Shaping a Minibinder to a PLAT Domain

A tyrosine lay in one strand of the site, offering a binder both a ring to lean on and a hydroxyl for hydrogen bonding. It belonged to the target, a PLAT domain-containing protein from Euteleostomi, which was paired with a minibinder of 63 residues. All structures and mutational effects described here were computed rather than measured.

Target sequence: MEEYNVTIATGTSEYSGTNNYIYITLVGEKGDSEKTTLDNPGLDFCRGAVDEYKVCSPAPLGRVLLVRLEKQRYWVEDNWFCLYVTVTPSGGGTTLTFPCYRWLIGNVKVELREGTGKW

Starting binder: MYKAILEKEGEDAYVYFIDDNGEVMEFELPQFVEFDEEEELEILKDMADLFGVEVSTYELIDN

Folding the sequences together gives this model.
């Protein structure tokens, strides 16, 4: 069992947050985590929030290469302005940063690469 | 020390961080819409903080 601390930052502008379901998959050198629902007690992905989650994998992932975010409608479809995701192994190690800075519109999946700022 | 630039082009934006040697980091922000200038600057500053770059000037360009 490997455990990761995941943070997700939501934009500060009006209507940036989401009430839809958000799922994450960590894609590593050695394999993928299971798709995990990001859901803490209380509200998730509020405007301007930085939310923290524990994401577990029963098998080692190696270095996390990609983060897959999936947004699925819950009652009312909305749009989410996601700033970034960070991933830190709970046992210690380097925090990896995955810039997003885009609208997740409707039902959508996005894959985020570790950021260097180049496109 | 970096110069940070956010340049809007149609519905997209491009972010540049340029160091003292002229080396450029570039990031494309697709569908960069629904923001006023204050919000755009806040996003640019958030990116600078995320990448750990120390910025001397911030510039917004709207083409």
């Amino acid at each position: 069992m490997e455990e990761y601390n995941v943070t997700i930052a939501t934009g500060t502008s009006e209507y940036s947050g989401t009430n839809n379901y958000i799922y994450i998959t960590l894609v590593g050198e050695k394999g993928d985590s299971e798709k995990t629902t990001l859901d803490n007690p209380g509200l998730d992905f509020c405007r301007g929030a930085v939310d923290e989650y524990k994401v577990c994998s029963p098998a080692p992932l190696g270095r996390v290469l990609l983060v897959r975010l999936e947004k699925q409608r819950y009652w009312v479809e909305d749009n989410w302005f996601c700033l970034y995701v960070t991933v830190t192994p709970s046992g210690g190690g380097t925090t990896l940063t995955f810039p997003c800075y885009r609208w997740l519109i409707g039902n959508v999946k996005v894959e985020l690469r570790e950021g260097t700022g180049k496109w | 020390m970096y110069k940070a630039i956010l340049e809007k082009e149609g519905e997209d934006a491009y972010v540049y961080f340029i160091d003292d040697n002229g080396e450029v980091m570039e990031f494309e922000l697709p569908q960069f819409v629904e923001f006023d200038e204050e919000e755009e600057l806040e996003i640019l500053k958030d990116m600078a903080d995320l990448f750990g770059v120390e910025v001397s000037t911030y510039e917004l360009i709207d083409n």

That tyrosine was Y101. From the binder's helix, D46 hydrogen-bonded to it, while M47 and L50 rested against it. Binder I43 met target F81, and binder F51 met target P99 and G115. In the binder's third strand, F27 lay against target W119 and P30 against target R102, and the loop that followed reached target S13, F81 and W103. Each mutant of the binder was built on the best design so far, the incumbent, and compared with it.

Mutant F35→W/D46→I was predicted to be strongly affinity-lowering. F35 had nestled among target S13, F81 and W103, and isoleucine could not reproduce the hydrogen bond from D46 to target Y101. No reliable bound structure emerged, so crowding by the larger ring and loss of that bond both remained possible causes.

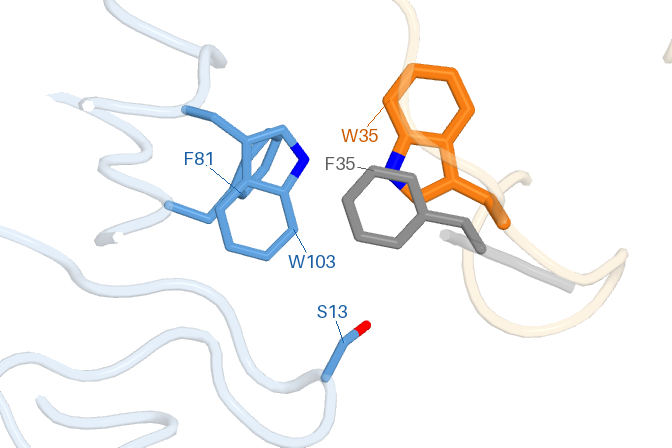
F35→W is overlaid on the incumbent's pose, with the old side chain gray, the new one orange, and target S13, F81 and W103 blue. In every panel, a dashed line is a polar contact in that particular model; the text goes by what most predictions agree on, which may be fewer bonds.

For E26→L/F51→V, the model expected binding to fall. L26 only grazed target G115 and T116, while valine lost the hold of F51 on target P99 and G115, perhaps for lack of reach. The binder shifted and gave up hydrogen bonds to target W103 and S13.

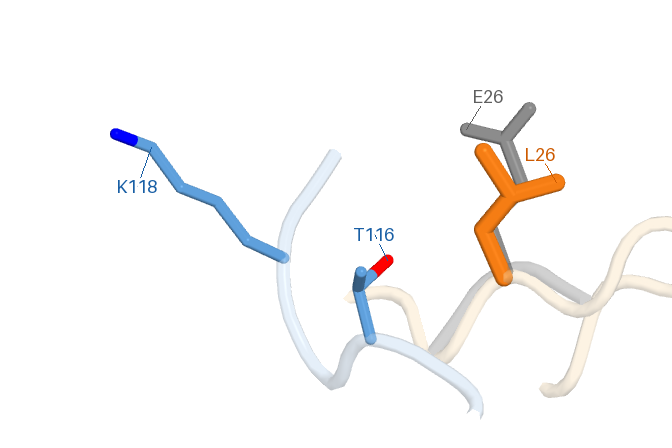
E26→L is shown in the mutant's pose beside target T116 and K118.

The computed verdict on E28→L/F35→E was a probable large loss in affinity. E28 had held no steady partner, whereas F35 had touched two target aromatic rings, a setting likely to suit a carboxylate poorly. The mutant could not be placed with confidence, leaving that explanation untested.

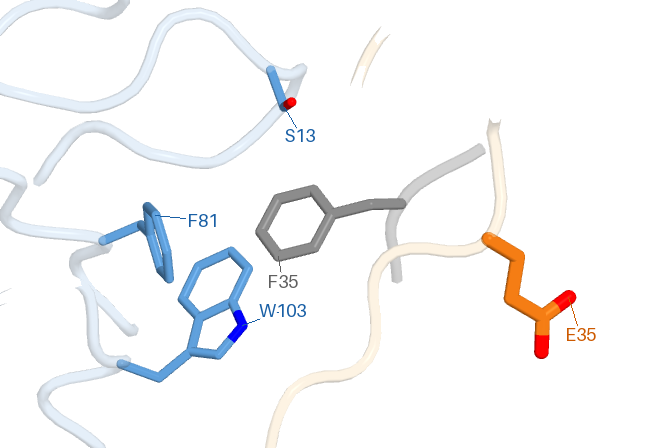
F35→E is overlaid on the incumbent's pose near target S13, F81 and W103.

Mutant E26→Q/E28→S/F32→D was classed as sharply lowering predicted affinity. Q26 and S28 merely brushed the target, and D32 lost a faint contact with target F81. These small local changes explained little, but the binder also moved, gaining contacts through Q31 and V33 while losing its hydrogen bonds to target W103 and S13.

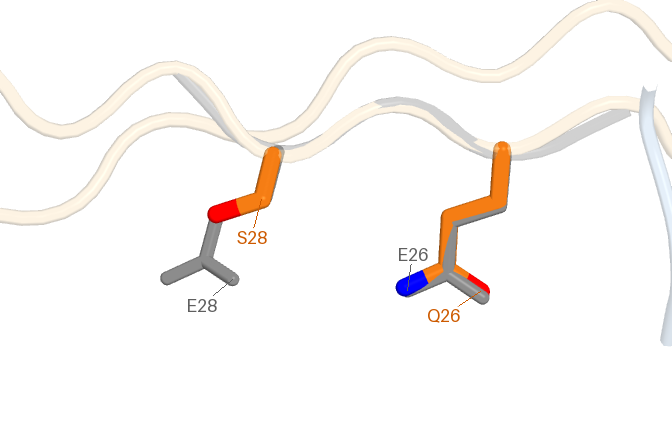
E26→Q/E28→S is shown in the mutant's pose, with no target residue near enough to draw.

With E28→V/L50→D, binding was expected to fall steeply. L50 had spanned target Y84, T97, P99 and Y101. Aspartate still touched Y84 and hydrogen-bonded to Y101 but left the rest of that patch, probably a poor exchange on a largely nonpolar surface. V28 scarcely reached the target, and the pose shifted.

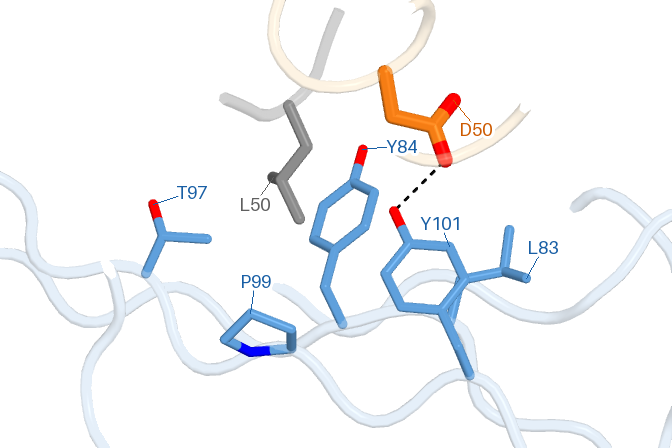
L50→D is shown with target L83, Y84, T97, P99 and Y101.

The prediction for E26→D/E28→I/M47→R read as a large loss in affinity. Of the three original residues, only M47 had made a steady contact, against target Y101. Arginine may have brought charge into a closely packed region, but there was no dependable pose, and the three effects could not be separated.

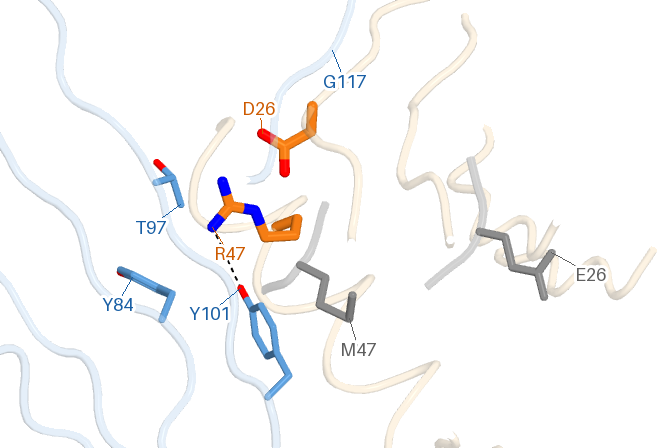
M47→R and E26→D are shown with target Y84, T97, Y101 and G117.

Mutant M25→E/E28→Y/V33→W was modelled as much weaker in binding. E25 gained contacts with target G117 and W119, and Y28 skimmed target R113. However, W33 lacked the backbone hydrogen bond that V33 had made to target W103, and other contacts with target S13 and F81 disappeared. The losses apparently outweighed the gains.

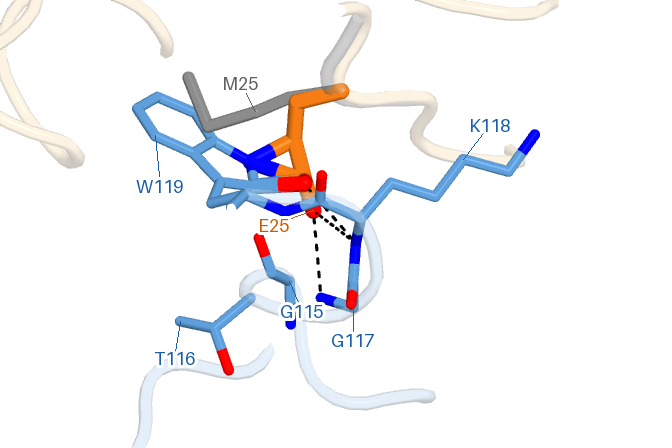
M25→E is shown in the mutant's pose along target G115 through W119.

For P30→E/Q31→E, the model expected binding to rise. P30 had simply rested on target R102, and Q31 had hardly engaged the target. Now E30 formed salt bridges with target R102 and R113, and E31 paired with R102 as well. Charge complementarity plausibly repaid the lost hydrogen bonds to target W103 and S13, perhaps helped by new helix contacts with target P99 and T97. This mutant became the incumbent.

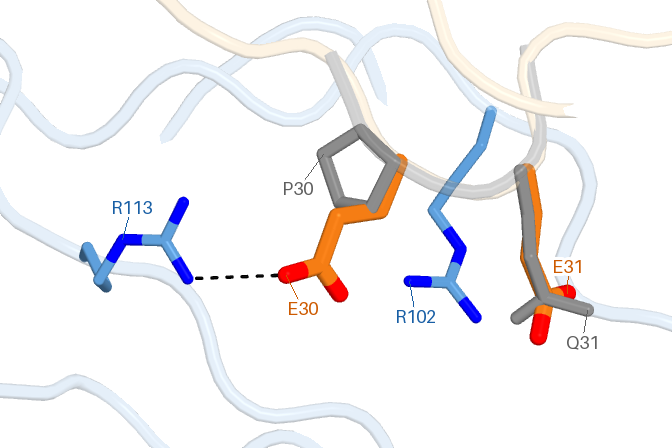
P30→E/Q31→E is shown in the mutant's pose with target R102 and R113.

The computed verdict on I43→V/D46→H was a probable steep drop in affinity. Valine kept the contact with target Y101 but no longer reached F81. Histidine preserved the hydrogen bond to target Y101 and added contacts with its neighbours L83 and Y84. The contacts alone did not account for so large a decline.

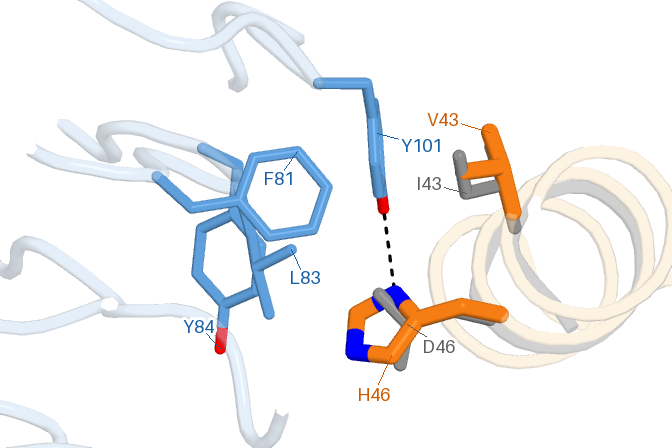
I43→V/D46→H is shown with target F81, L83, Y84 and Y101.

Mutant E28→Q/I43→Y was predicted to be affinity-lowering. Y43 reached target G11, F81 and L83 and hydrogen-bonded to target T12 and S13, but it left the target's Y101. Meanwhile, neutral Q28 gave up the salt bridge that E28 made with target R113 in the incumbent. The new hydrogen bonds seemingly did not compensate.

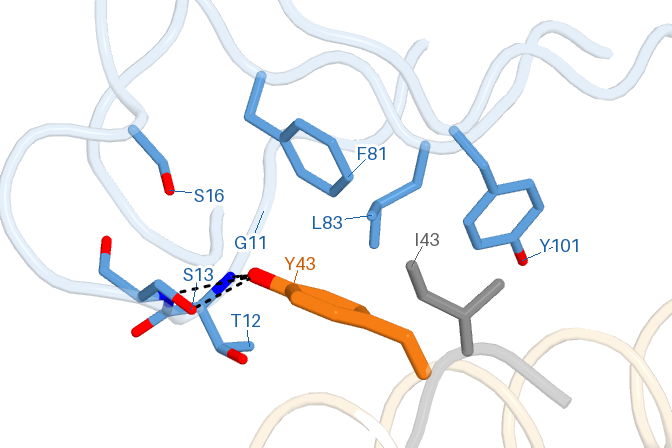
I43→Y is shown among target residues including T12, S13, F81, L83 and Y101.

With Y2→A/I43→V, binding was expected to strengthen. A2 only brushed target W119, but binder F17, D19 and M25 now settled against that tryptophan, suggesting that removal of the tyrosine had made room. V43 retained target Y101, while E30 lost its salt bridge to target R102. Both mutations were carried forward. Since I43→V had fared badly alongside D46→H in the same background, the difference lay with its partner mutations.

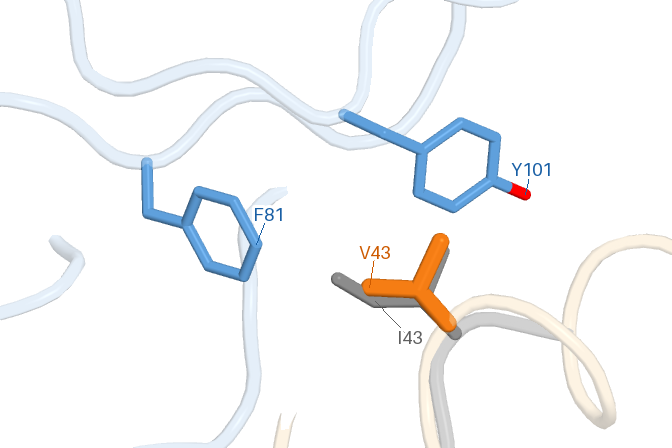
I43→V is shown with target F81 and Y101.

The prediction for E28→D/E31→G/L50→Q pointed to a large loss in affinity. D28 failed to keep the salt bridge to target R113, and glycine removed the one to target R102. Q50 retained target Y84 but let go of T97 and Y101. Charge pairing and nonpolar packing thus eroded together, and either could have been responsible.

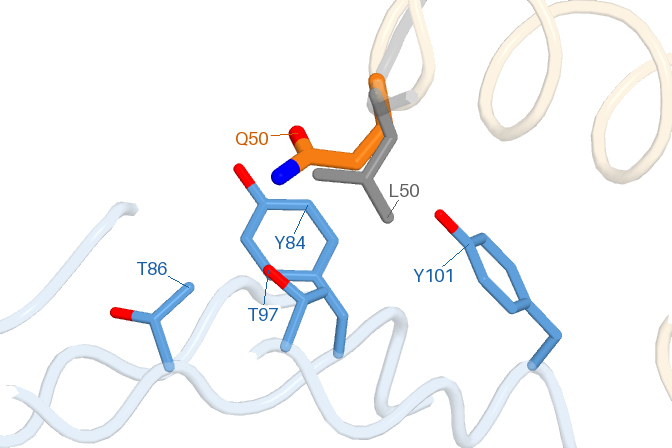
L50→Q is shown with target Y84, T86, T97 and Y101.

Mutant L29→V/M47→R was classed as greatly reducing predicted affinity. L29 and M47 had both lain against target Y101, with M47 also covering target P99. As with the earlier arginine at position 47, no trustworthy complex emerged. This suggested that the position tolerated a positive charge poorly, although that mutation had company both times.

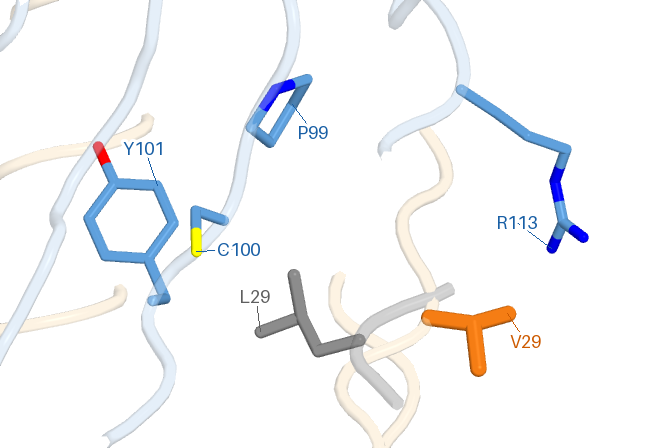
L29→V is overlaid on the incumbent's pose near target P99, C100, Y101 and R113.

For E28→D/V33→T/E34→L, the model expected binding to rise. Two loop positions without steady partners acquired them: T33 lay against target R102 and W103 and hydrogen-bonded to the latter's backbone, while L34 took over target F81 from binder F35. This time D28 kept the salt bridge to target R113. A small hydroxyl-bearing residue beside a strand and a leucine beside an aromatic ring were plausible matches, though no single mutation could be credited. All three entered the incumbent.

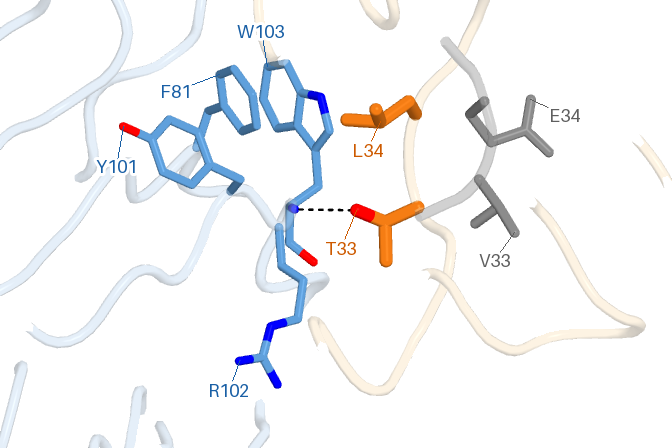
V33→T/E34→L is shown with target F81, Y101, R102 and W103.

The computed verdict on D19→Y/M25→F/L50→M was a probable severe loss in affinity. D19 and M25 had both adjoined target W119, and L50 had covered target Y84, T97 and Y101. Two added rings might have crowded the tryptophan, or methionine might have fitted less well than leucine. No credible pose was available to decide.

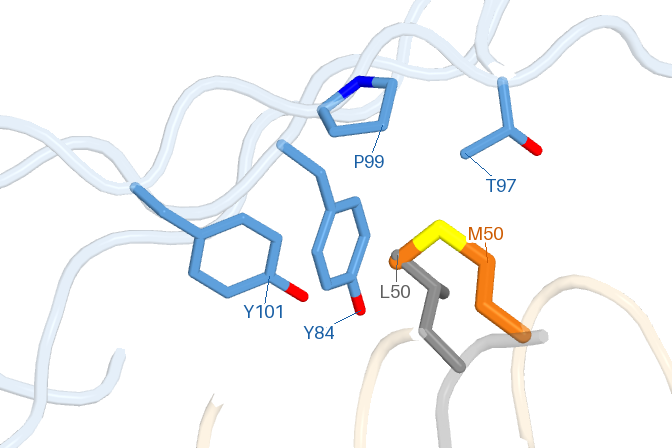
L50→M is shown with target Y84, T97, P99 and Y101.

Mutant D28→A/M47→I was predicted to be strongly affinity-lowering. Alanine erased the salt bridge to target R113, and the shorter, branched isoleucine touched target Y101 without reaching P99. The binder's third strand also lost packing against target P99 and R102, so the damage may have extended beyond the mutated positions.

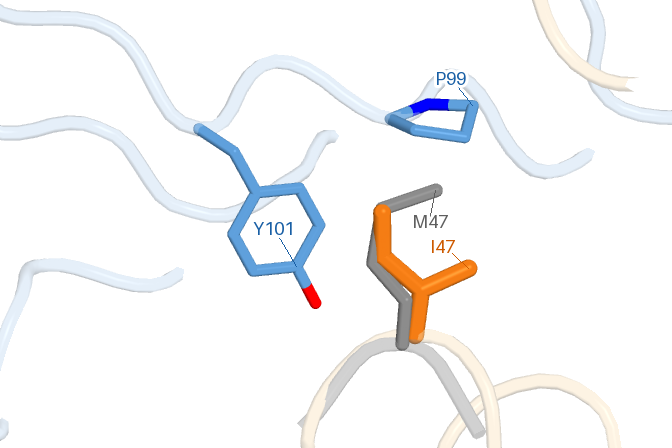
M47→I is shown with target P99 and Y101.

With E30→P/V43→T, binding was expected to fall sharply. The restored proline made a backbone hydrogen bond to target R102 but could not replace the salt bridge to target R113. T43 still touched target Y101, with a hydroxyl in place of a methyl group. The result fitted a preference for acid at position 30, though the added polarity at 43 could also have mattered.

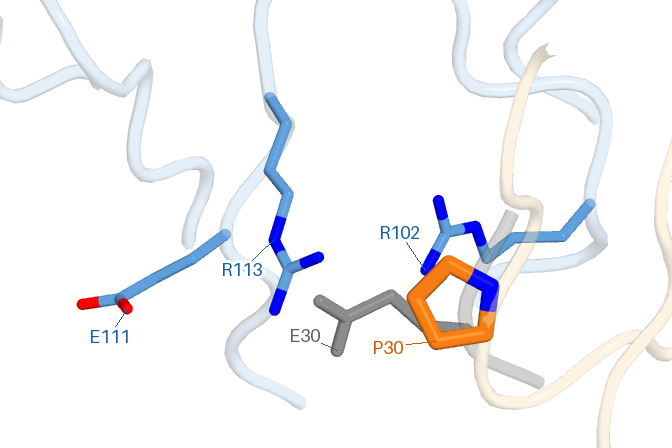
E30→P is shown with target R102, E111 and R113.

The prediction for F17→W/F35→M read as a large loss in affinity. Each phenylalanine had rested against a target tryptophan, F17 against W119 and F35 against W103. The mutant's placement was too uncertain to interpret. Every replacement of F35 had ended this way, hinting that its ring mattered, although a second mutation was always present.

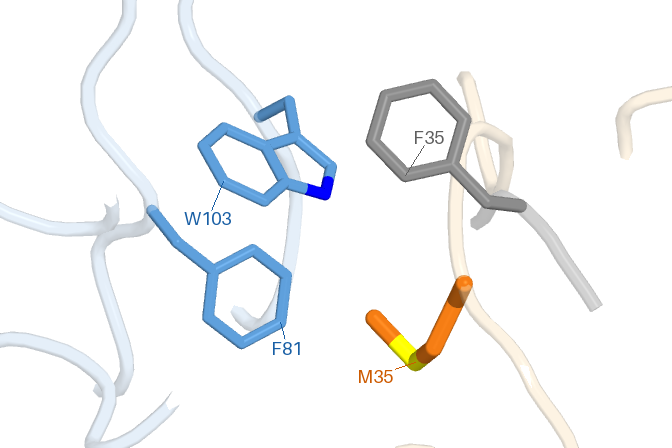
F35→M is shown with target F81 and W103.

The best design overall therefore carried Y2→A/E28→D/P30→E/Q31→E/V33→T/E34→L/I43→V. It was predicted to bind far better than the starting binder, and its interface was modelled with confidence.

Final binder: MAKAILEKEGEDAYVYFIDDNGEVMEFDLEEFTLFDEEEELEVLKDMADLFGVEVSTYELIDN

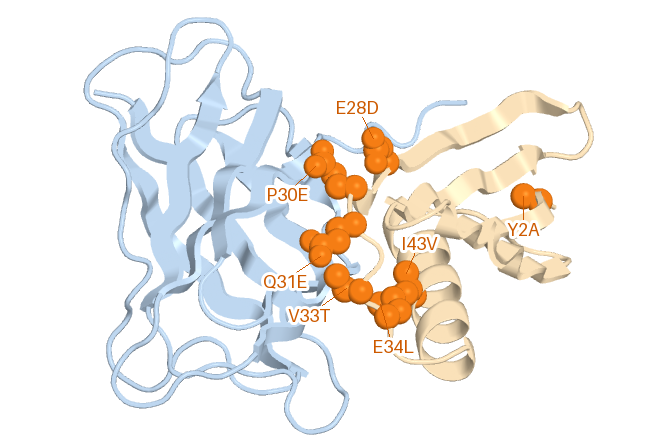
The final complex is shown with the target pale blue, the binder pale orange and the side chains that differ from the start as orange spheres.

Taken together, the predictions favored a mostly nonpolar helix face over target Y101 and the nearby Y84, T97 and P99. Binder V43, M47, L50 and F51 supplied that face, with D46 hydrogen-bonding to target Y101. They also favored acidic side chains at binder positions 28 and 30, facing target R113, along a strand whose backbone bonded to target R102. In the binder's loop, the preferred combination was threonine at 33 for the backbone of target W103, leucine at 34 for target F81, and phenylalanine at 35 against target W103. Target W119 was best accommodated among binder F17, D19, E23, M25 and V53, with a small residue at position 2.

The predictions disfavored mutants that put charged or polar residues at binder positions 47 or 50, shortened F51, replaced F35 or D46, removed the acids facing target R113, or added bulk around target W119. Because every mutant combined mutations, these preferences remained inferences about combinations. Extra contacts alone were no guarantee of a predicted gain.